# Reading an antibody interface with Brassica SP11-910

The starting design is an antibody Fv whose heavy chain (HC) and light chain (LC) loops sit across a helix and neighbouring loops of the Brassica protein SP11-910. The complexes are computer models, and every binding outcome is a prediction drawn from them.

Target: MKSPIYTLLWVILIIVSHFQVEANTMKRCNQTFKGDCQNNGNQLCKDSYWNVLKKRAYNCTCERFDGKQRVCKCNLREC

Starting design: VH: QVQLQESGPGLVEPSGTLSLTCAVSGGSISDNYIWTWVRQTPGTGLEWIGEITAKGSADYNPSLKSRVTISVDKSKNQFSLKLSSVIAADTAAYYCARDSGPYANFDYWGQGTLVTVSS VL: DIQMTQSPSSLSASVGDRVSITCRASQNINSDVNWYQQKPGKAPKLLINAASTLQSGVPSRVSGSGSGTDFTLTISSLQSEDFATYYCQQAHDLPLTFGQGTKVEIK

Modelled complex:
């Protein structure tokens, strides 16, 4: 019979290995910009990240906040 | 006008390391662009290898991630590709490119360099 | 990974013909597609970004359209310098991926 300690160490090793793989993945980030989403929120979000923050954004969704602001949810290397 | 030029050995032994450098001229690698490696074979077509920012943040194709490293040298105005443990399938034309817009547009490319993995 | 499927794989046409090349994404990518032209022994050349925006110096006979999953590159009146292979590339998410290419041969 193997002790519970060996089972826990195996789980920790799997978790650590999983986190190392995920450390190289894109992050889902939220950012607010001026303007609403109009008909092209994905492109507006990418433009806003690029022009305002000098960052490349991927796979953006746009949510209208108050008619004057948009919330962009995008994949980035770092927020 | 920005120009990119690949350099490095054209022949690599199996299980060795492919090592390429891209020299950037007519512009600065520290500019807010994304510096990219792409390869091409007749069988697999164009394949994005990975990219790096001027600050050194890199992302890699998951298919190559365990074997690939991209790095930037600001003092030499260059960025580089290392691909370890090469196999015959890594024989390709290798291009460096600049990604210059919000939509991942590769607007400047090097001329490409053929790297052959000898069998 | 987002797969990009081009059709046709090749076509033959005469100077003056209208040609169209299509690209289908495996998921909705909005308008996040770029198009490239590549001539033998040369690097790809960017023609169109964001589905329909022409790059500077690209002749107006070249156009792009589509959104969602289906995209089209059209050359309205084929010229001798348009003999090349054309690639689509999705820019929606990493890893960036390319279509397999469409070779345009001039008769």
């Amino acid at each position: 019979m193997k002790s519970p300690i060996y089972t826990l160490l195996w789980v920790i090793l799997i978790i650590v290995s999983h986190f190392q793989v995920e450390a190289n993945t894109m992050k889902r980030c939220n950012q607010t910009f001026k303007g609403d989403c109009q008909n092209n929120g994905n492109q507006l979000c990418k433009d806003s990240y690029w022009n305002v923050l000098k960052k490349r954004a991927y796979n953006c969704t746009c949510e209208r906040f108050d008619g004057k602001q948009r919330v962009c949810k995008c994949n980035l290397r770092e927020c | 006008q920005v120009q990119l030029q690949e350099s490095g050995p054209g022949l690599v032994e199996p299980s060795g390391t492919l090592s390429l450098t891209c020299a950037v001229s007519g512009g600065s690698i520290s500019d807010n662009y994304i510096w990219t490696w792409v390869r091409q074979t007749p069988g697999t077509g164009l394949e994005w290898i990975g990219e790096i920012t001027a600050k050194g943040s890199a992302d890699y194709n998951p298919s190559l991630k365990s074997r690939v490293t991209i790095s930037v040298d600001k003092s030499k105005n260059q960025f580089s590709l290392k691909l370890s443990s090469v196999i015959a399938a890594d024989t390709a034309a290798y291009y460096c490119a600049r990604d210059s817009g919000p939509y991942a547009n590769f607007d400047y490319w090097g001329q490409g360099t053929l790297v052959t993995v000898s069998s | 990974d987002i797969q990009m499927t081009q059709s046709p794989s090749s076509l033959s046409a005469s100077v003056g013909d209208r040609v169209s090349i299509t690209c289908r994404a495996s998921q909705n990518i909005n308008s996040d597609v770029n198009w490239y032209q590549q001539k033998p022994g040369k690097a790809p050349k960017l023609l169109i970004n964001a589905a329909s925006t022409l790059q500077s110096g690209v002749p107006s006979r070249v156009s792009g359209s589509g959104s969602g999953t289906d995209f089209t590159l059209t050359i309205s009146s084929l010229q001798s310098e348009d003999f090349a292979t054309y690639y689509c590339q999705q820019a929606h998410d990493l890893p960036l991926t390319f279509g397999q290419g469409t070779k345009v041969e001039i008769k």

Numbering runs sequentially along each chain, and residues without an HC or LC label are the target's. CDR-H3 lies against Q43, K46, D47 and W50 of the helix and reaches R56. CDR-H1 meets K54 and R56, and CDR-H2 meets Y58 and R77. CDR-L1 faces N42 and K46, while CDR-L3 contacts M26, K46, Y58, N59 and N75.

Each step mutates the current lead, the best design so far, and is compared with it.

## Step 1

Q: HC T53 grazes R77, and LC D93 hydrogen-bonds to N75. What follows from HC T to E at position 53 and LC D to K at position 93?

A: Predicted affinity is lower. HC E53 gains a salt bridge to R77, but LC K93 only brushes Y58, and LC A91 loses its backbone bond to K46. The CDR-L3 losses may outweigh the new charge pair.

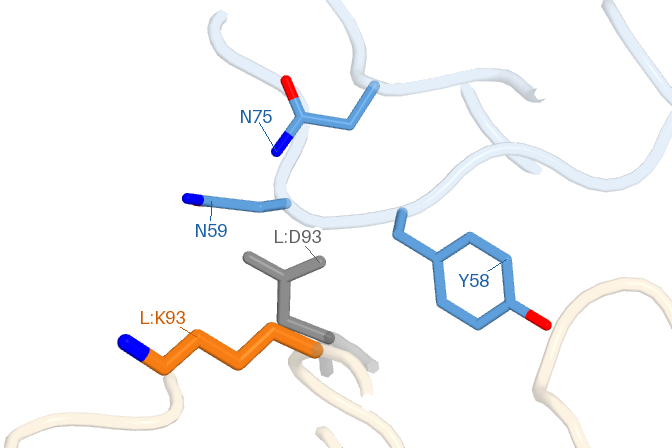
LC D to K at position 93 near Y58, N59 and N75, with the old side chain gray, the new one orange and target residues blue. In every panel, a dashed line is a polar contact in that particular model; the text follows the consensus of the predictions, so the two can differ.

## Step 2

Q: HC E51 engages Y58 and R77, LC D32 bonds to N42 and pairs with K46, and LC A91's backbone bonds to K46. How do HC E to D at position 51, LC D to Y at position 32 and LC A to L at position 91 fare?

A: They are predicted to weaken binding greatly. HC D51 keeps the R77 salt bridge but loses Y58. LC Y32 finds new helix contacts but cannot pair with K46's charge, and LC L91 makes little contact. Stripping K46 of polar partners is a likely cost.

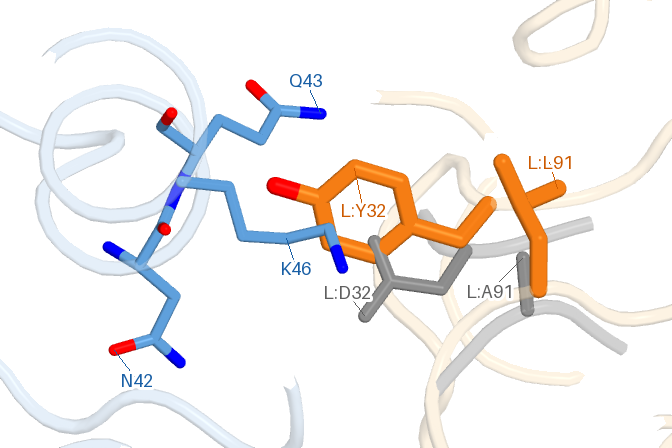
LC D to Y at position 32 and A to L at position 91, with N42, Q43 and K46.

## Step 3

Q: HC D59 pairs with R77, HC P102 rests on K46, D47 and W50, and LC D93 bonds to N75. What about HC D to I at position 59, HC P to I at position 102 and LC D to R at position 93?

A: The variant scores below the current lead. HC I59 touches R77 without a salt bridge, HC I102 keeps only W50, and LC R93 loses N75. New contacts from HC S57 and HC Y60 apparently cannot compensate.

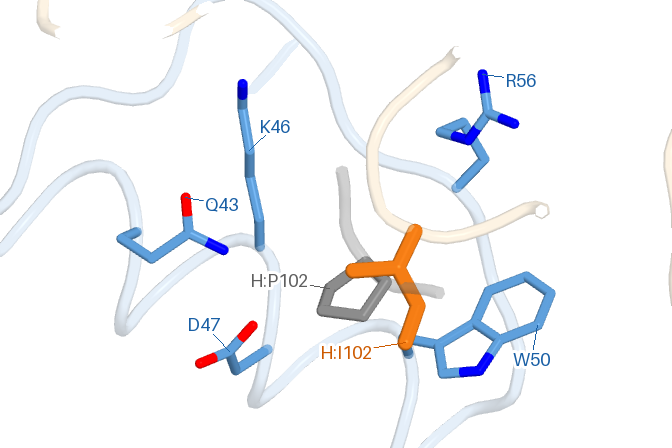
HC P to I at position 102, with K46, D47 and W50.

## Step 4

Q: HC A104 grazes R56, while LC H92 bonds to N59 through backbone and side chain. What do HC A to W at position 104 and LC H to Y at position 92 do?

A: Predicted affinity is far lower, and the complex cannot be modelled reliably. The larger rings may not fit, but there are no dependable contacts to confirm it.

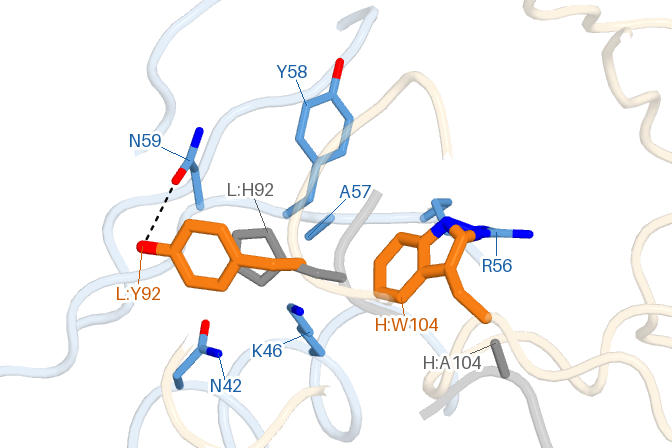
LC H to Y at position 92 and HC A to W at position 104, with R56, Y58 and N59.

## Step 5

Q: HC D99 forms a salt bridge with R56, and LC L94 lies against M26 and Y58. What is the effect of HC D to E at position 99 and LC L to V at position 94?

A: The pair is predicted to weaken binding. Both residues keep their partners, so the contacts offer no explanation. Side-chain length may matter at either site.

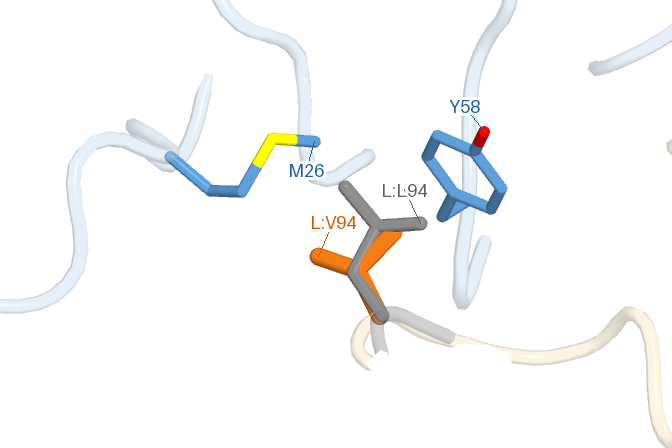
LC L to V at position 94, with M26 and Y58.

## Step 6

Q: HC N32 touches K54, and LC N30 touches N42. What comes of HC N to H at position 32 and LC N to D at position 30?

A: Predicted affinity is higher, and this becomes the current lead. HC H32 adds contact with W50, while LC D30 stays on N42. The ring contact may help, as may an acid near a basic surface, but the two effects are not separated.

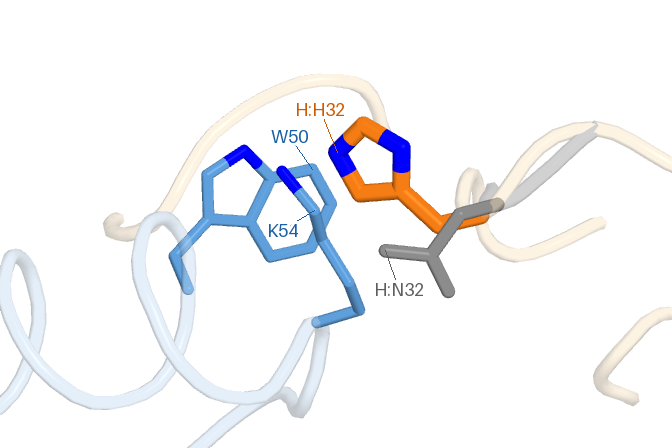
HC N to H at position 32, with W50 and K54.

## Step 7

Q: HC I34 rests on R56, HC A104 grazes it, and LC H92 holds N59. How do HC I to F at position 34, HC A to P at position 104 and LC H to N at position 92 compare?

A: Predicted affinity is about level, so the current lead stays. HC F34 adds W50, HC P104 settles against R56, and LC N92 gains a backbone bond to K46 but loses the side-chain bond to N59. HC E51 switches its salt bridge from R77 to R56. Gains and losses seem to cancel.

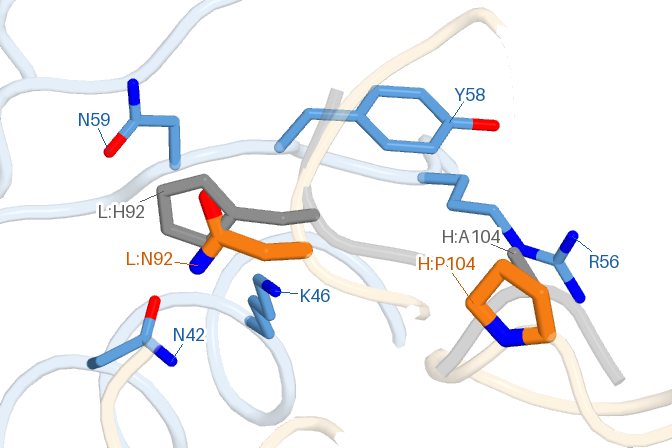
LC H to N at position 92 and HC A to P at position 104, with K46, R56 and N59.

## Step 8

Q: HC I34 contacts R56, and HC F106 has no lasting target contact. What happens with HC I to F at position 34 and HC F to Y at position 106?

A: The design scores below the current lead. HC F34 again reaches W50, HC Y106 stays off the target, and LC D93 loses a bond to N59 present in the lead. Since HC F34 also appeared in a level result, an indirect effect of HC Y106 is possible.

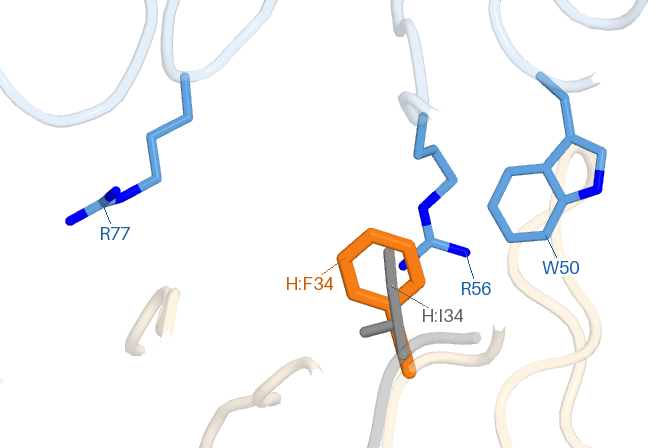
HC I to F at position 34, with W50, R56 and R77.

## Step 9

Q: HC E51 bonds to Y58 and pairs with R77, which HC T53 grazes. What results from HC E to W at position 51 and HC T to W at position 53?

A: These mutations are predicted to weaken binding. The rings spread over W50, K55, R56 and Y58, but HC E51's polar bonds vanish, as does the bond from LC D93 to N59. Bulk seems a poor substitute for these interactions.

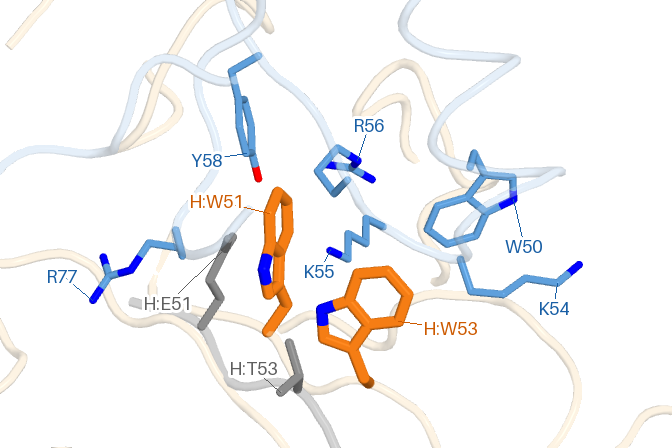
HC E to W at position 51 and T to W at position 53, with W50, R56, Y58 and R77.

## Step 10

Q: HC H32 lies on W50 and K54, while HC Y103 touches Q43 and K46 and bonds to D47. What about HC H to K at position 32 and HC Y to D at position 103?

A: Predicted binding is essentially unchanged, and the current lead stands. HC K32 only skims W50, and HC D103 bonds to Q43 but sits near the like-charged D47. The contacts alone would suggest a loss, so both positions may be fairly tolerant.

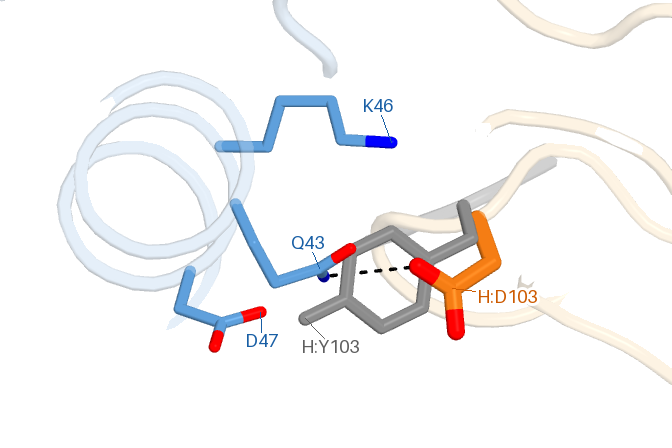
HC Y to D at position 103, with Q43, K46 and D47.

## Step 11

Q: HC P102 covers K46, D47 and W50, and LC L94 covers M26 and Y58. How do HC P to L at position 102 and LC L to Y at position 94 fare?

A: Predicted affinity is lower. LC Y94 keeps both partners, but HC L102 loses K46, and HC H32 comes away from W50 and K54. As in step 3, proline's compact, rigid ring may suit the helix better than a branched chain.

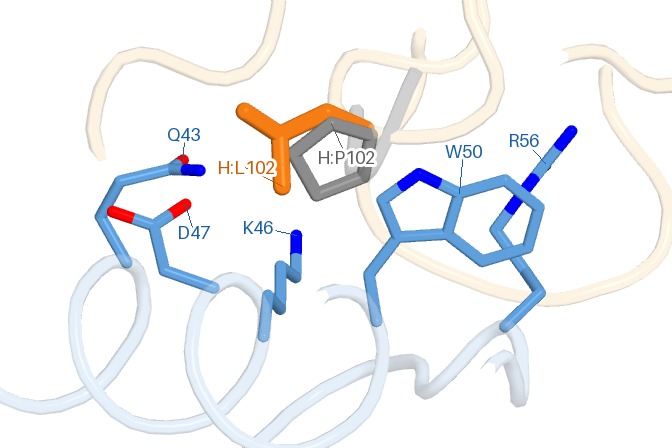
HC P to L at position 102, with K46, D47 and W50.

## Step 12

Q: HC Y103 touches Q43 and K46 and bonds to D47, and LC D30 touches N42. What follows from HC Y to I at position 103 and LC D to T at position 30?

A: The pair is predicted to strengthen binding and joins the current lead. HC I103 keeps only Q43, while LC T30 hydrogen-bonds to N42. Backbone bonds form from HC A58 to R77 and from LC H92 to K46, although HC E51 loses its R77 salt bridge. The binder may seat better overall, and the D47 bond appears dispensable.

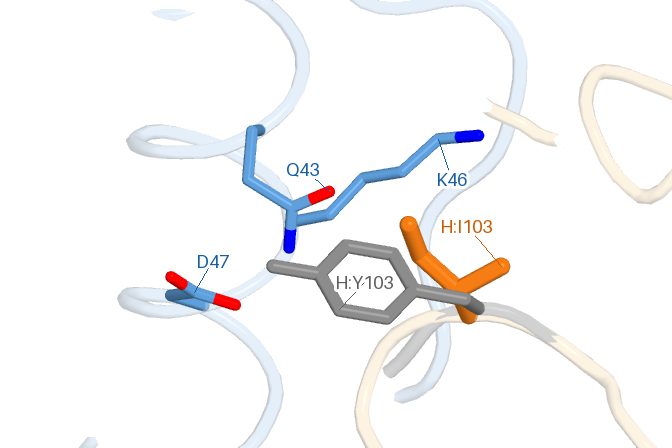
HC Y to I at position 103, with Q43, K46 and D47.

## Step 13

Q: LC D93 bonds to N59 and N75, and LC L94 rests on M26 and Y58. What do LC D to Y at position 93 and LC L to Y at position 94 do?

A: The variant scores far below the current lead. LC Y94 keeps its partners, but LC Y93 loses both hydrogen bonds. The bonds from HC E51 to Y58 and LC H92 to K46 also go, suggesting that the rings disturb a wider polar network.

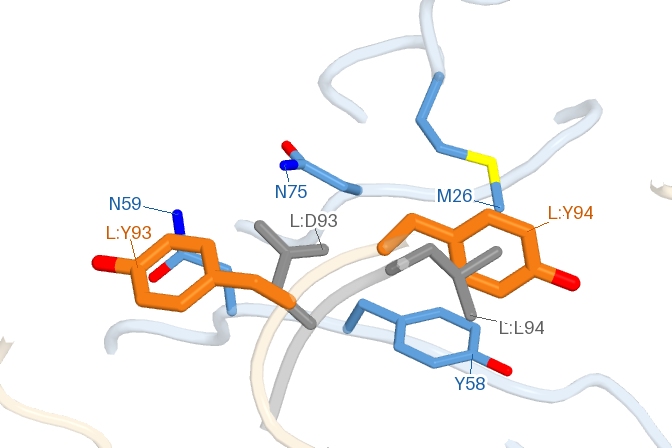
LC D to Y at position 93 and L to Y at position 94, with M26, Y58, N59 and N75.

## Step 14

Q: HC G101's backbone bonds to R56, HC I103 touches Q43, and LC D32 engages N42 and K46. What comes of HC G to W at position 101, HC I to H at position 103 and LC D to L at position 32?

A: Predicted affinity is much lower, and no trustworthy binding arrangement emerges. Crowding at the glycine site and loss of K46's acidic partner are both plausible causes.

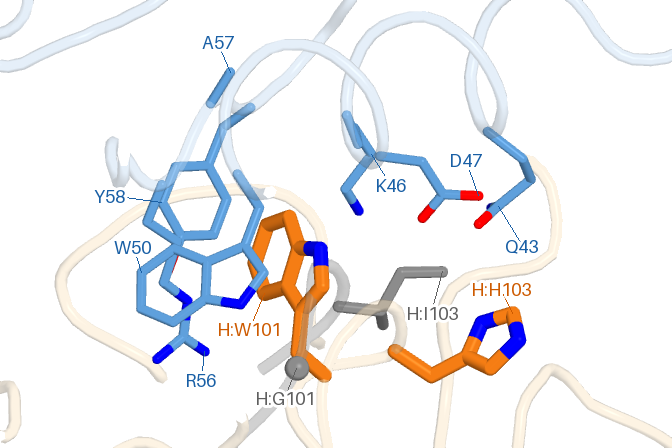
HC G to W at position 101 and I to H at position 103, with Q43, K46, W50 and R56.

## Step 15

Q: HC G101 bonds to R56, and HC P102 and HC I103 lie on the helix. What is the effect of HC G to I at position 101, P to W at position 102 and I to Q at position 103?

A: They are predicted to weaken binding severely, and the binder's placement is again uncertain. Glycine and proline favor distinctive backbone shapes, so replacing both may distort CDR-H3.

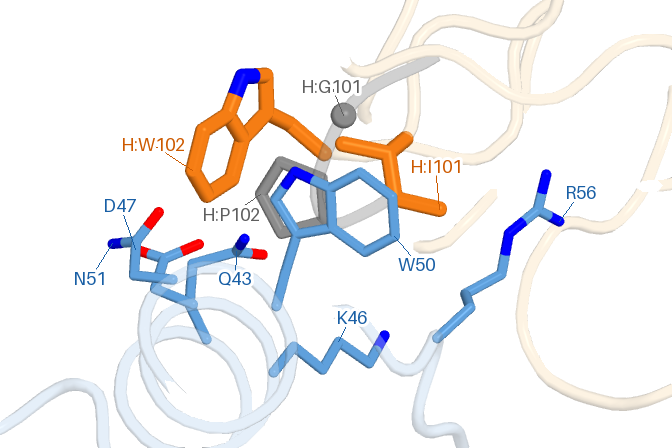
HC P to W at position 102 and G to I at position 101, with K46, D47, W50 and R56.

## Step 16

Q: HC H32 touches W50 and K54 and now bonds to W50's backbone, while LC T30 bonds to N42. How do HC H to L at position 32 and LC T to D at position 30 compare?

A: The design scores about even with the current lead, which is retained. HC L32 hardly reaches W50, and LC D30 keeps the N42 bond. As in step 10, the histidine's contacts seem expendable.

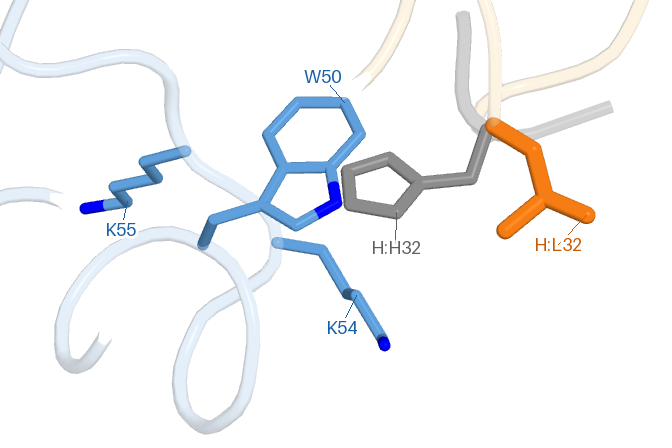
HC H to L at position 32, with W50, K54 and K55.

## Step 17

Q: HC A104 grazes R56, while HC N105 and LC V33 make no lasting target contact. What happens with HC A to P at position 104, HC N to K at position 105 and LC V to L at position 33?

A: Predicted affinity is higher, and all three mutations are carried forward. HC P104 rests on R56, and framework residue HC K65 reaches N24. HC K105 and LC L33 stay off the target. Proline may steady the loop, but it was also in the level step 7, so the other mutations may contribute indirectly.

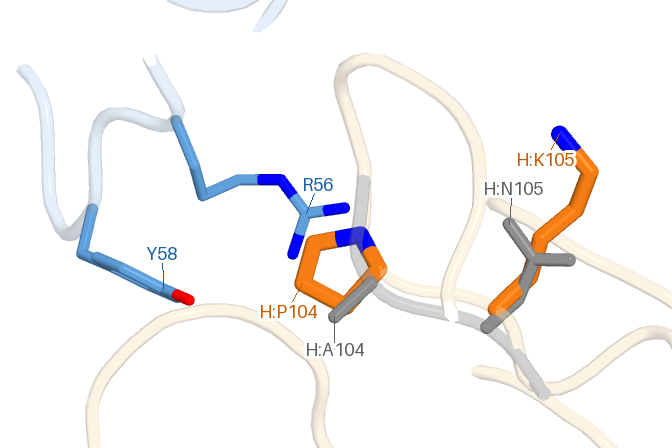
HC A to P at position 104 and N to K at position 105, with R56 and Y58.

## Step 18

Q: LC D93 bonds to N59 and N75, and LC L94 lies on M26 and Y58. What results from LC D to T at position 93 and LC L to N at position 94?

A: Predicted affinity is far lower. LC T93 makes only glancing contacts, LC N94 loses M26, and HC D59 loses its R77 salt bridge. CDR-L3 probably gives up a polar anchor and a hydrophobic one together.

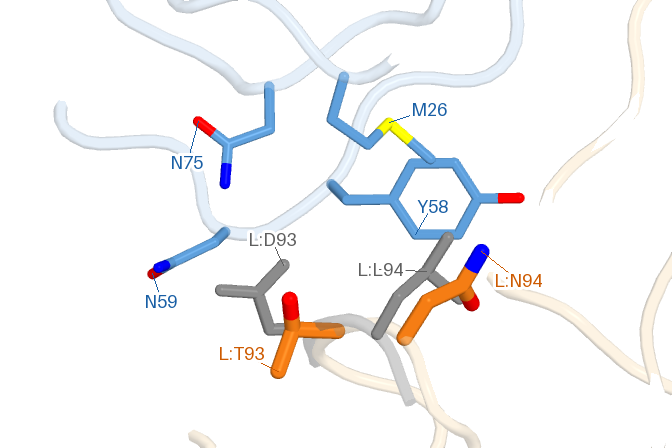
LC D to T at position 93 and L to N at position 94, with M26, Y58, N59 and N75.

## The final design

The best design comes from step 17. It carries HC H32, HC I103, HC P104, HC K105, LC T30 and LC L33. Its interface is modelled with confidence, and its predicted affinity is far higher than the start's.

Final design: VH: QVQLQESGPGLVEPSGTLSLTCAVSGGSISDHYIWTWVRQTPGTGLEWIGEITAKGSADYNPSLKSRVTISVDKSKNQFSLKLSSVIAADTAAYYCARDSGPIPKFDYWGQGTLVTVSS VL: DIQMTQSPSSLSASVGDRVSITCRASQNITSDLNWYQQKPGKAPKLLINAASTLQSGVPSRVSGSGSGTDFTLTISSLQSEDFATYYCQQAHDLPLTFGQGTKVEIK

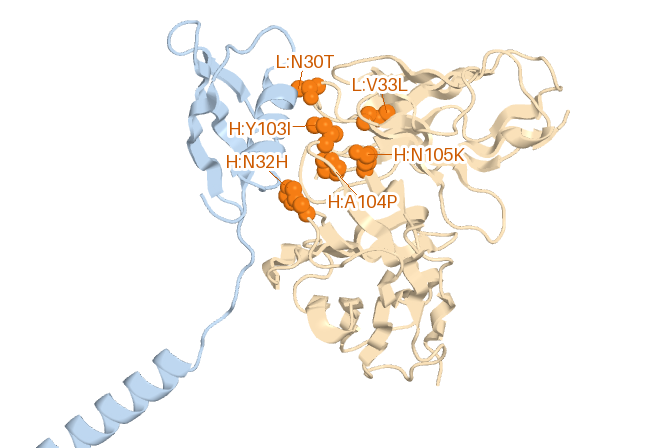
The final complex, with the target pale blue, the binder pale orange and side chains that differ from the start as orange spheres.

## What this target wants

Because the mutations came in groups, individual preferences are inferences. The predictions favor acids facing the target's basic residues: LC D32 at K46, HC D99 at R56, and HC E51 and HC D59 at R77. In CDR-L3, they favor LC H92 and LC D93 bonding to N59, with the aspartate also reaching N75, and a medium-sized hydrophobic LC L94 on M26 and Y58. Every variant replacing LC D93 or LC L94 scores lower.

In CDR-H3, the models prefer HC G101 and HC P102, with isoleucine at HC position 103 and proline at HC position 104 fitting alongside. A small polar side chain suits LC position 30 beside N42, while HC position 32 appears tolerant.

The predictions argue against removing the acidic anchors, placing a positive charge at LC position 93, or crowding CDR-H3 and CDR-L3 with large aromatics. Added contact area seems to count for little when it displaces well-placed polar bonds.